Client: What is the target, and where does the binder sit?

Consultant: It is a general stress protein from Bacillaceae. A nanobody covers a site made of helical segments and neighbouring loops. Every structure here is a computed model, and every binding outcome is a prediction drawn from those models.

Client: These are the sequences, numbered straight along each chain rather than by an antibody scheme.

Target: MNIQQLQSQKDFEQALETNEQFFLLKHSLTCPISSTAKQAYERFAETTRTPTYILHVQEARDLSQQIANSHDVKHESPQILQFKDHEVVWHTSHWNITPDSLERADDQS

Starting nanobody: QVQLQESGGGLVQPGGSLRLSCAASGSTFSIYGMGWYRQPPGKQREWVATISIAGTAYYADSVKGRFAISRDNAKNTVYLQMNDLKPEDTAVYYCNADSYSYESWGQGTQVTVSS

Modelled complex:
């Protein structure tokens, strides 16, 4: 129950409406670095009180692209975005997705 | 930038089979996840299948058990074997290459399943 999957724009809009703050992982099914990042995110999700979401880029490509366009954040995968009050306040990608970087972002919000 | 060209589409009767091919050129093929998407008439593009760099295959529920994706890195080609075709499989099929922050699409190949 720690990580919830988004599949559509409607799912994403509901996450924005329900939460003042949340994290989103853009996960690629095809990339080894994305698997490592997902493991780090899963460990983070076990301890954080902040809601955690995931999308699978291949399954939710339109949503992934719409998020990048709407918030002016270049698409990366793997990529973490931190939302607060409907805005991206922090993001990171690839090898920078670690339990430490996630914990620091969570503490500073 | 990788360039993608689909082939193998056509007209087929329900229950029939087709194999789609997608040839890649330009960039290093082996660093891309590859996939197939389709756009049925009058509908949004939808995901069909994906194959990872390591060769792990993923499928949409609607095609699971009927379609098989594979890749041949030596030939820079990804395939979609489509068996037991149904009228609802009628669509333009697009090949997709995906790596980190980059994606590329082919021009599409038409598959029509009709009696």
């Amino acid at each position: 129950m720690n990580i919830q999957q988004l599949q559509s724009q409607k799912d994403f809009e509901q996450a924005l409406e329900t939460n003042e703050q949340f994290f989103l992982l853009k996960h690629s099914l095809t990339c080894p670095i994305s698997s490592t990042a997902k493991q780090a995110y899963e460990r983070f999700a076990e301890t954080t009180r902040t809601p955690t979401y995931i999308l699978h880029v291949q399954e939710a490509r339109d949503l992934s692209q719409q998020i990048a366009n709407s918030h002016d954040v270049k698409h990366e995968s793997p990529q973490i975005l931190q939302f607060k009050d409907h805005e991206v306040v922090w993001h990171t990608s690839h090898w920078n997705i670690t339990p430490d970087s996630l914990e620091r972002a969570d503490d500073q919000s | 930038q990788v360039q993608l060209q689909e082939s193998g589409g056509g007209l087929v009767q329900p229950g029939g089979s087709l194999r789609l091919s997608c040839a890649a050129s330009g960039s290093t093929f082996s660093i891309y996840g590859m996939g197939w998407y389709r756009q049925p008439p009058g509908k949004q593009r939808e995901w069909v299948a994906t194959i990872s760099i390591a060769g792990t295959a993923y499928y949409a529920d609607s095609v699971k058990g009927r379609f098989a994706i594979s890749r041949d890195n030596a030939k820079n080609t990804v395939y979609l074997q489509m068996n037991d075709l149904k009228p609802e499989d009628t669509a333009v099929y697009y090949c997709n290459a995906d790596s980190y922050s980059y994606e590329s699409w082919g021009q599409g190949t038409q598959v029509t399943v009709s009696s």

Edits are always to the nanobody, and the parent is the best design so far. Tyr32 in CDR1 has no steady hold on the target. Is Y32F a downgrade?

Consultant: No, it is predicted to be a lateral move. Phe32 makes no steady contact either. The binder's Asp98 loses a hydrogen bond to target Gln58, at no apparent cost.

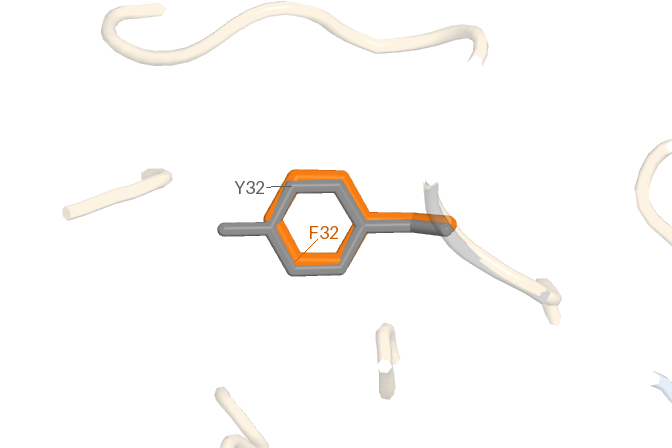
Y32F, with the old side chain gray and the new one orange; target residues, blue in close-ups, are too distant to appear. Only one of the repeated predictions is pictured each time, with dashes for its possible hydrogen bonds; the text follows the consensus of the predictions, so the two can differ.

Client: Asp98 in CDR3 hydrogen-bonds to target Gln58 and forms a salt bridge with Arg61. Characterise the effect of D98N.

Consultant: Very unfavourable: predicted binding suffers badly, and no reliable pose emerges. Asparagine keeps the shape but drops the charge, so the pairing with Arg61 probably matters.

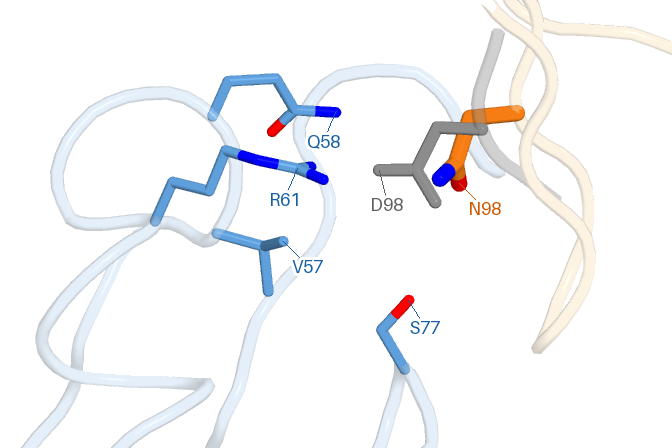
D98N beside target Val57, Gln58, Arg61 and Ser77.

Client: In CDR2, Thr50 rests on target Gln58 and Ser52 on Thr30. Tyr100 in CDR3 lies against target Cys31, Ile33 and His94, its backbone hydrogen-bonded to Ser77. What does T50H/S52H/Y100H do to affinity?

Consultant: Reduces it sharply, by prediction. The mutant cannot be placed with confidence. Histidine may crowd the CDR2 positions or replace tyrosine's packing poorly, but these effects cannot be separated.

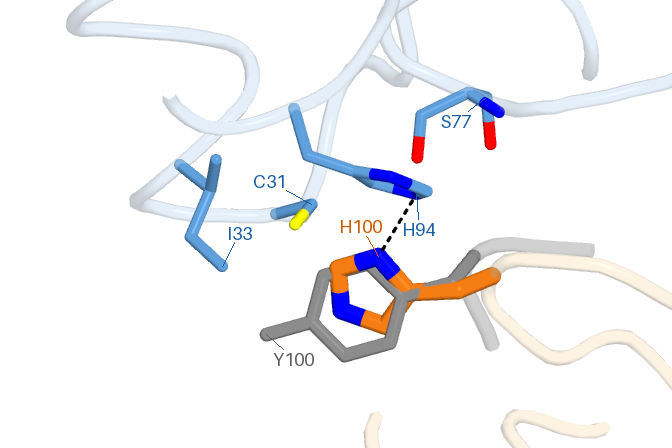
Y100H with target Cys31, Ile33, Ser77 and His94.

Client: Ile51 in CDR2 grazes target Thr30, Ser52 rests on it, and Asn96 in CDR3 grazes Arg61. Is binding worse or better with I51G/S52L/N96S?

Consultant: Worse, most likely, and the modelled pose is uncertain. Glycine might loosen the base of CDR2, though any of the edits could be responsible.

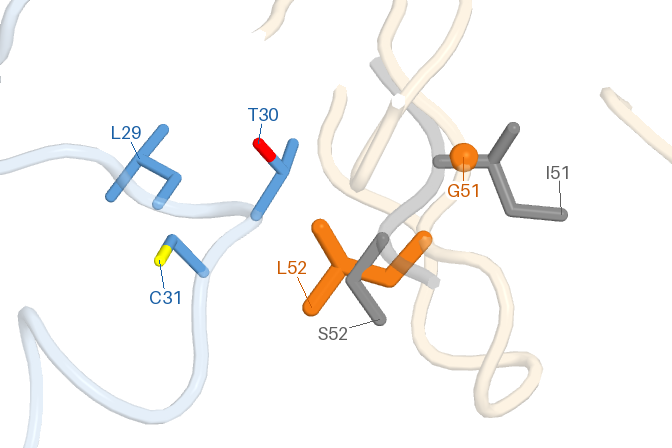
S52L and I51G, laid onto the parent's pose, near target Leu29, Thr30 and Cys31.

Client: Tyr102 in CDR3 has no lasting target contact. Should Y102F count as a downgrade?

Consultant: No, the predictions put it level with the parent, which stays. Phe102 also sits clear of the target, so the hydroxyl seems dispensable.

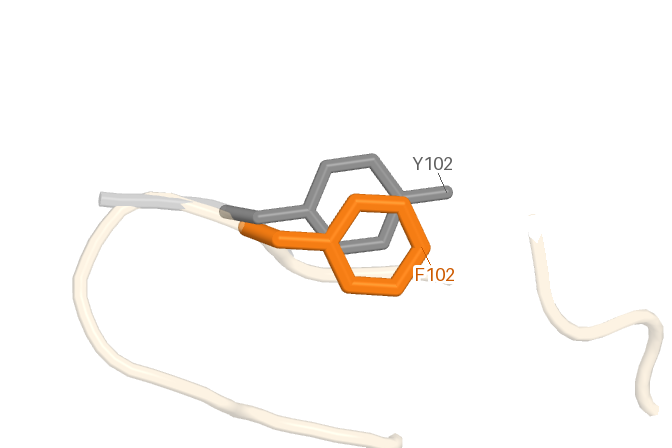
Y102F, with no target residue near enough to draw.

Client: Thr50, Ser52 and Tyr58 in CDR2 lean on target Gln58, Thr30 and Leu29 respectively. How would you characterise T50N/S52T/Y58T?

Consultant: Strongly unfavourable in the model, with no dependable pose. Losing the ring against Leu29 is one plausible cause, but the whole CDR2 surface changes together.

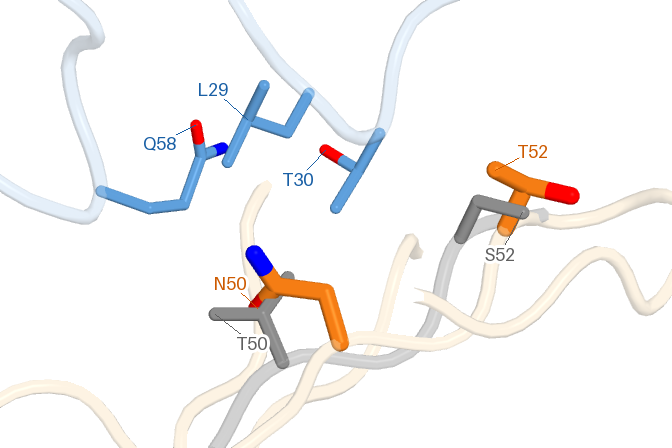
T50N and S52T beside target Leu29, Thr30 and Gln58.

Client: Ile53 in CDR2 brushes target Thr30 and Pro32, Tyr58 covers Leu29, and Asp98 holds Gln58 and Arg61. What does I53S/Y58F/D98N do to affinity?

Consultant: Predicted affinity falls steeply, and the placement is unresolved. D98N does that alone, so we learn little about its companions.

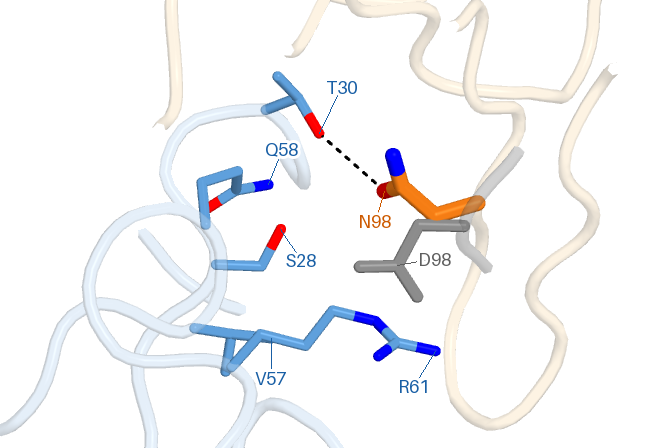
D98N among target Ser28, Thr30, Val57, Gln58 and Arg61.

Client: Y32F/T50S/Y102F changes both tyrosines that sit clear of the target, plus Thr50, which rests on target Gln58. Worse or better?

Consultant: Better, most likely, so it becomes the parent. Ser50 only skims target Thr30 and Gln58, and neither phenylalanine makes steady contact. Each ring edit is neutral alone, which points toward the smaller residue at 50, but a joint effect is possible and the contacts show no clear gain.

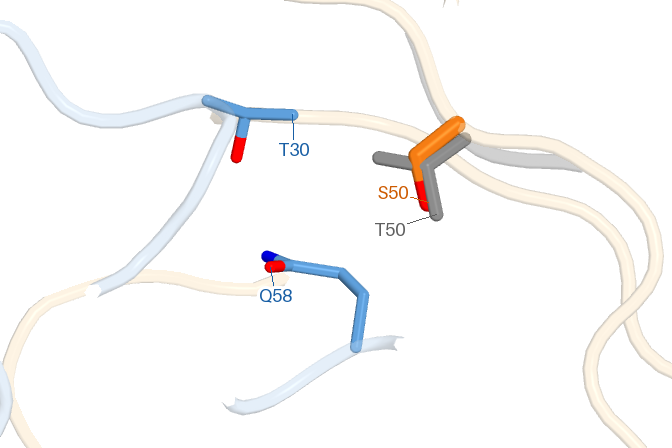
T50S beside target Thr30 and Gln58.

Client: Ser50 now skims target Thr30 and Gln58, Asn96 grazes Arg61, and Glu103 in CDR3 forms a salt bridge with Arg61. Is S50G/N96E/E103Y a downgrade?

Consultant: Yes, a large predicted downgrade, without a trustworthy pose. Removing the acid at 103 may contribute; if so, adding one at 96 does not rescue this combination.

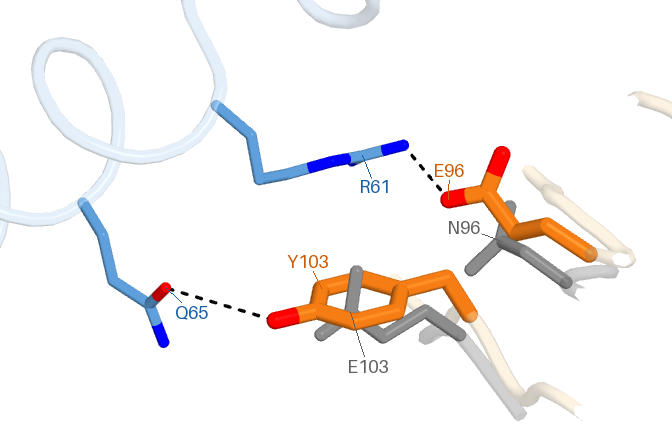
E103Y and N96E near target Arg61 and Gln65.

Client: Ser52 rests on target Thr30, Ile53 brushes Thr30 and Pro32, and Ser101 in CDR3 lightly meets Lys74, His75 and Glu76. Characterise S52E/I53L/S101W.

Consultant: Very favourable: predicted binding improves greatly, and this is the new parent. Glu52 still rests on Thr30, Leu53 loses steady contact, and Trp101 lies against target His94. The binder's Phe32 now meets target Thr30, Cys31 and Pro32. The added aromatic packing plausibly buries more surface, though no single edit can take the credit.

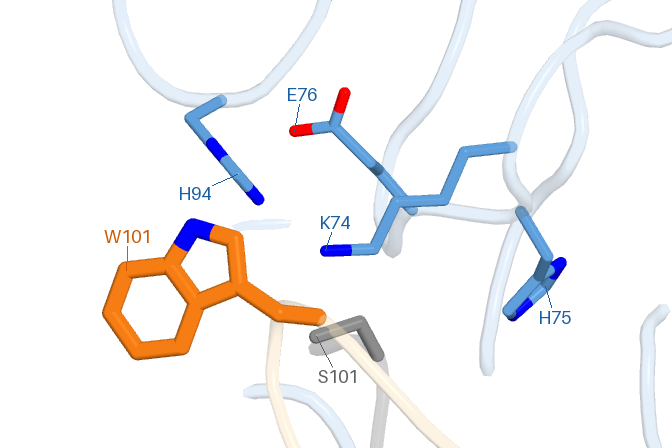
S101W with target Lys74, His75, Glu76 and His94.

Client: Gly33 in CDR1 grazes target Thr30. Tyr100 covers Cys31, Ile33 and His94, with backbone hydrogen bonds to Ser77 and His94. Glu103 pairs with Arg61 and hydrogen-bonds to Gln65. What does G33D/Y100F/E103Q do to affinity?

Consultant: Reduces it greatly, the model suggests. Asp33 gains hydrogen bonds to target Thr30 and Gln58 and a salt bridge with Arg61. However, Phe100 keeps the packing without the backbone bonds, and Gln103 keeps a hydrogen bond to Arg61 without the salt bridge or Gln65. In the framework, Tyr37 loses its bond to Gln58's backbone, and Arg45 its bond to Gln65. The new contacts apparently cannot repay those losses.

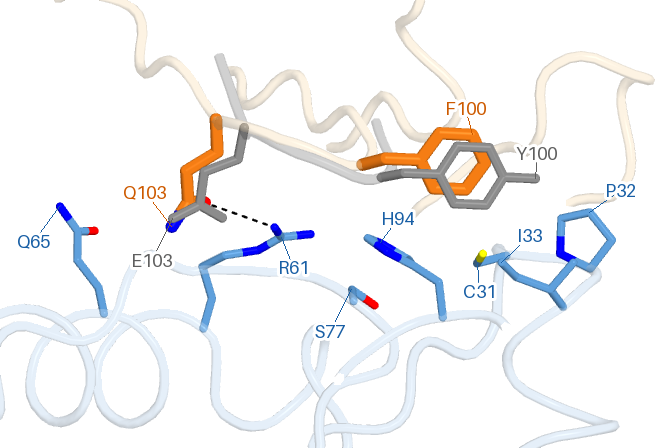
Y100F and E103Q with target Cys31, Pro32, Ile33, Arg61, Gln65, Ser77 and His94.

Client: Y100D changes only the tyrosine lying on target Cys31, Ile33 and His94 and bonded to Ser77. Does binding get worse or better?

Consultant: Much worse, most likely. Asp100 has no steady contact, and the binder also loses hydrogen bonds to target Arg61 and Gln65. A short, charged side chain probably cannot cover this largely nonpolar patch, and the disturbance seems to spread.

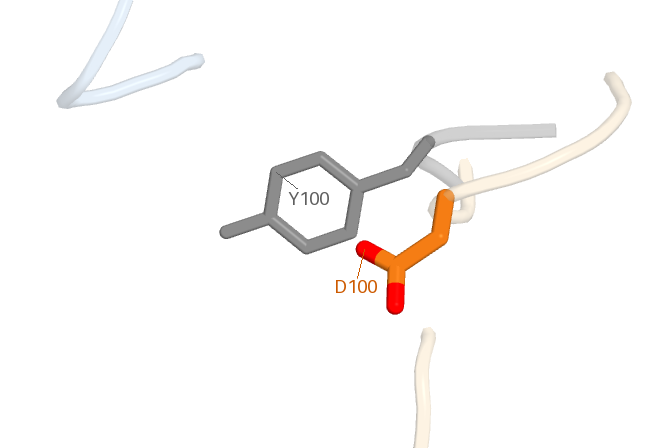
Y100D, with the old binder laid onto the new pose and no target residue close enough to show.

Client: Gly33 grazes target Thr30, Tyr58 covers Leu29 and Thr30, and Trp101 lies on His94. Is G33R/Y58V/W101R a downgrade?

Consultant: Yes, a severe one by prediction, with no convincing pose. It removes aromatic packing and adds positive charge facing a site that contains Arg61 and Lys74; either could hurt.

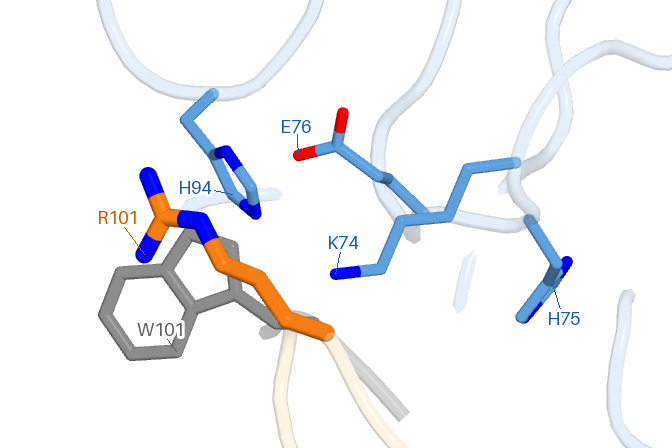
W101R near target Lys74, His75, Glu76 and His94.

Client: Ser99 in CDR3 makes only glancing contact with target Ser77. Characterise S99D.

Consultant: Favourable: modelled binding improves, and the mutant becomes the parent. Asp99 itself still only brushes Ser77. Around it, Tyr100 adds packing on target Pro32, Trp101's backbone hydrogen-bonds to Lys74, and Phe102 settles against Lys74, although Asn96 loses a hydrogen bond to Arg61. The benefit looks indirect, perhaps through the shape of CDR3.

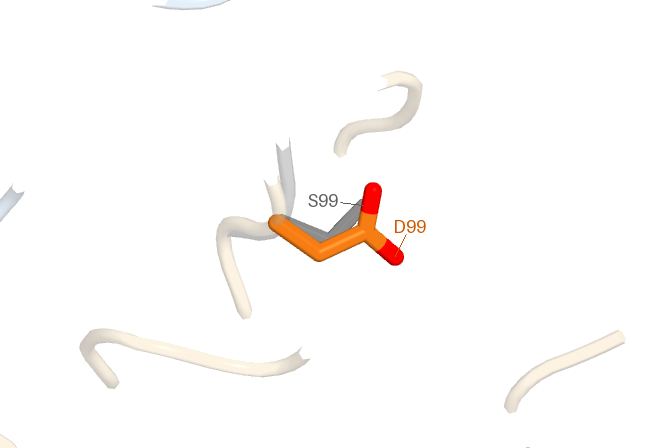
S99D, with no target residue within drawing range.

Client: Ser50 skims target Thr30 and Gln58, Ile51 grazes Thr30, and Glu103 holds Arg61 and Gln65. What does S50G/I51V/E103I do to affinity?

Consultant: It is expected to reduce it sharply. Gly50 and Val51 just brush Thr30. Ile103 lies against target Arg61 and His75 but offers no salt bridge or hydrogen bond, and the binder's Arg45 lets go of Gln65. The lost polar contacts are the likeliest cause, though the edits are mixed.

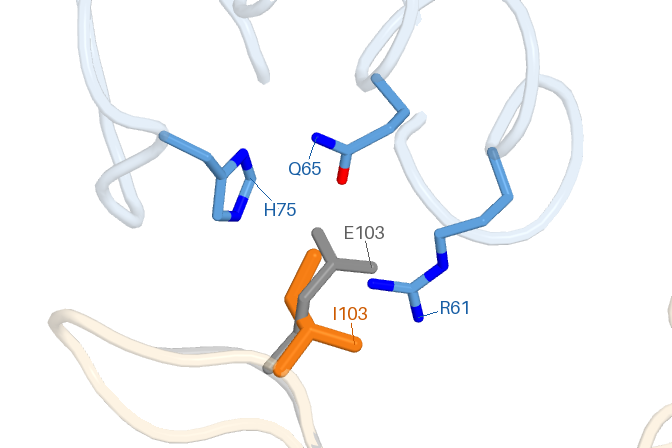
E103I beside target Arg61, Gln65 and His75.

Client: Phe29 in CDR1 has no steady contact with the target. Worse or better with F29S?

Consultant: Most likely neither, so the parent stays. Ser29 is equally uninvolved, which suggests this position contributes little to the modelled interface.

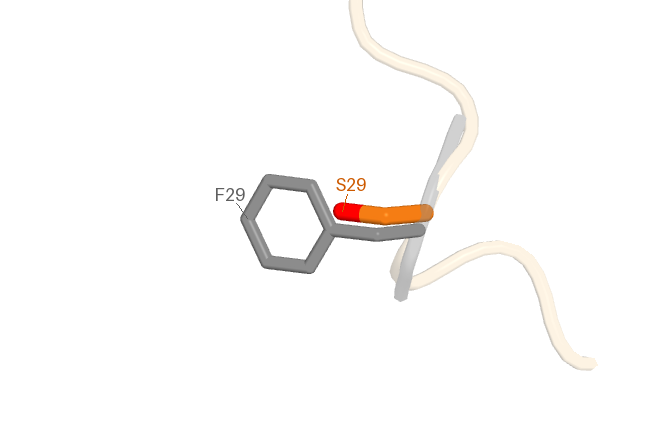
F29S, with no target residue near enough to appear.

Client: E103H changes only the glutamate holding target Arg61 and Gln65. Should it be considered a downgrade?

Consultant: Yes, a large predicted one. His103 touches and hydrogen-bonds to Arg61, but the salt bridge and Gln65 contacts vanish. The binder's Phe32, Arg45 and Trp101 also lose contacts with target Ser77, Gln65 and Lys74 respectively. A hydrogen bond seems no substitute for the charge, which fits the tyrosine, glutamine and isoleucine mutants too.

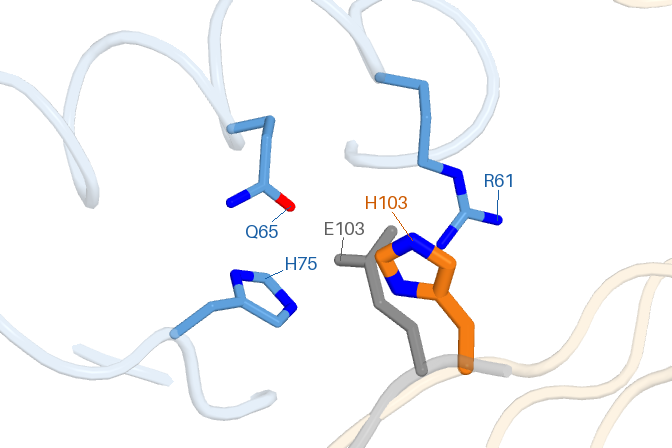
E103H beside target Arg61, Gln65 and His75.

Client: Phe32 lies on target Thr30, Cys31, Pro32 and Ser77, Ser50 skims Thr30 and Gln58, and Asp98 pairs with Arg61. Characterise F32T/S50T/D98Y.

Consultant: Very unfavourable: predicted binding suffers greatly, and no pose is credible. Losing the charge at 98 could suffice, as D98N suggests, and shrinking Phe32 may add to it.

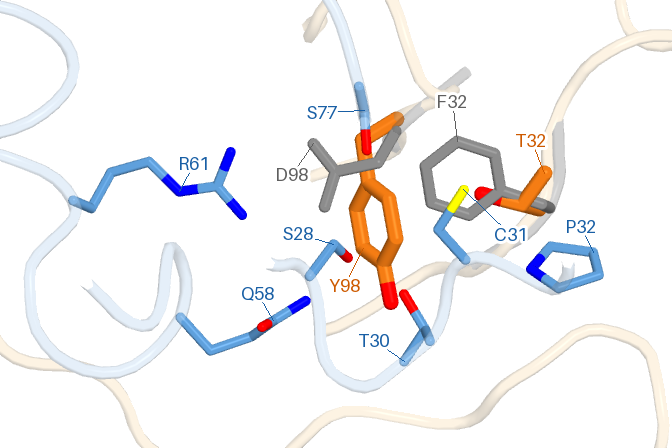
F32T and D98Y, laid onto the parent's pose, near target Thr30, Cys31, Pro32, Gln58, Arg61 and Ser77.

Client: Which design is best overall?

Consultant: The one carrying Y32F/T50S/S52E/I53L/S99D/S101W/Y102F. It is predicted to bind far better than the start, with a confidently modelled interface.

Final nanobody: QVQLQESGGGLVQPGGSLRLSCAASGSTFSIFGMGWYRQPPGKQREWVASIELAGTAYYADSVKGRFAISRDNAKNTVYLQMNDLKPEDTAVYYCNADDYWFESWGQGTQVTVSS

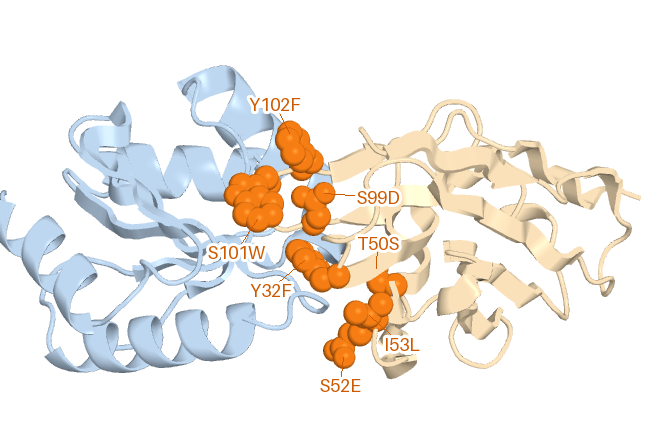
The whole final complex, with the target pale blue, the binder pale orange and side chains that differ from the start as orange spheres.

Client: What does this target want from a binder?

Consultant: The predictions favour acids at binder positions 98 and 103, both paired with target Arg61. The framework supports them: Tyr37 and Trp105 also meet Arg61, Arg45 holds Asp62 and Gln65, and Trp47 covers Leu29, Gln58 and Glu59.

They also favour aromatic cover for the target's loops, above all Tyr100 over Cys31, Pro32, Ile33 and His94, with its backbone bonded to Ser77. The binder's Phe32, Tyr58, Trp101 and Phe102 extend that packing, though their separate worth is less certain. Aspartate at 99 helps, apparently indirectly, while Ser50, Glu52 and Leu53 are supported only in combination.

They disfavour removing the charge at 98 or 103, even for a residue that can hydrogen-bond, and putting a small acid at 100. Mutants that trade the contacting rings for small or positive side chains also fare poorly, though always alongside other edits.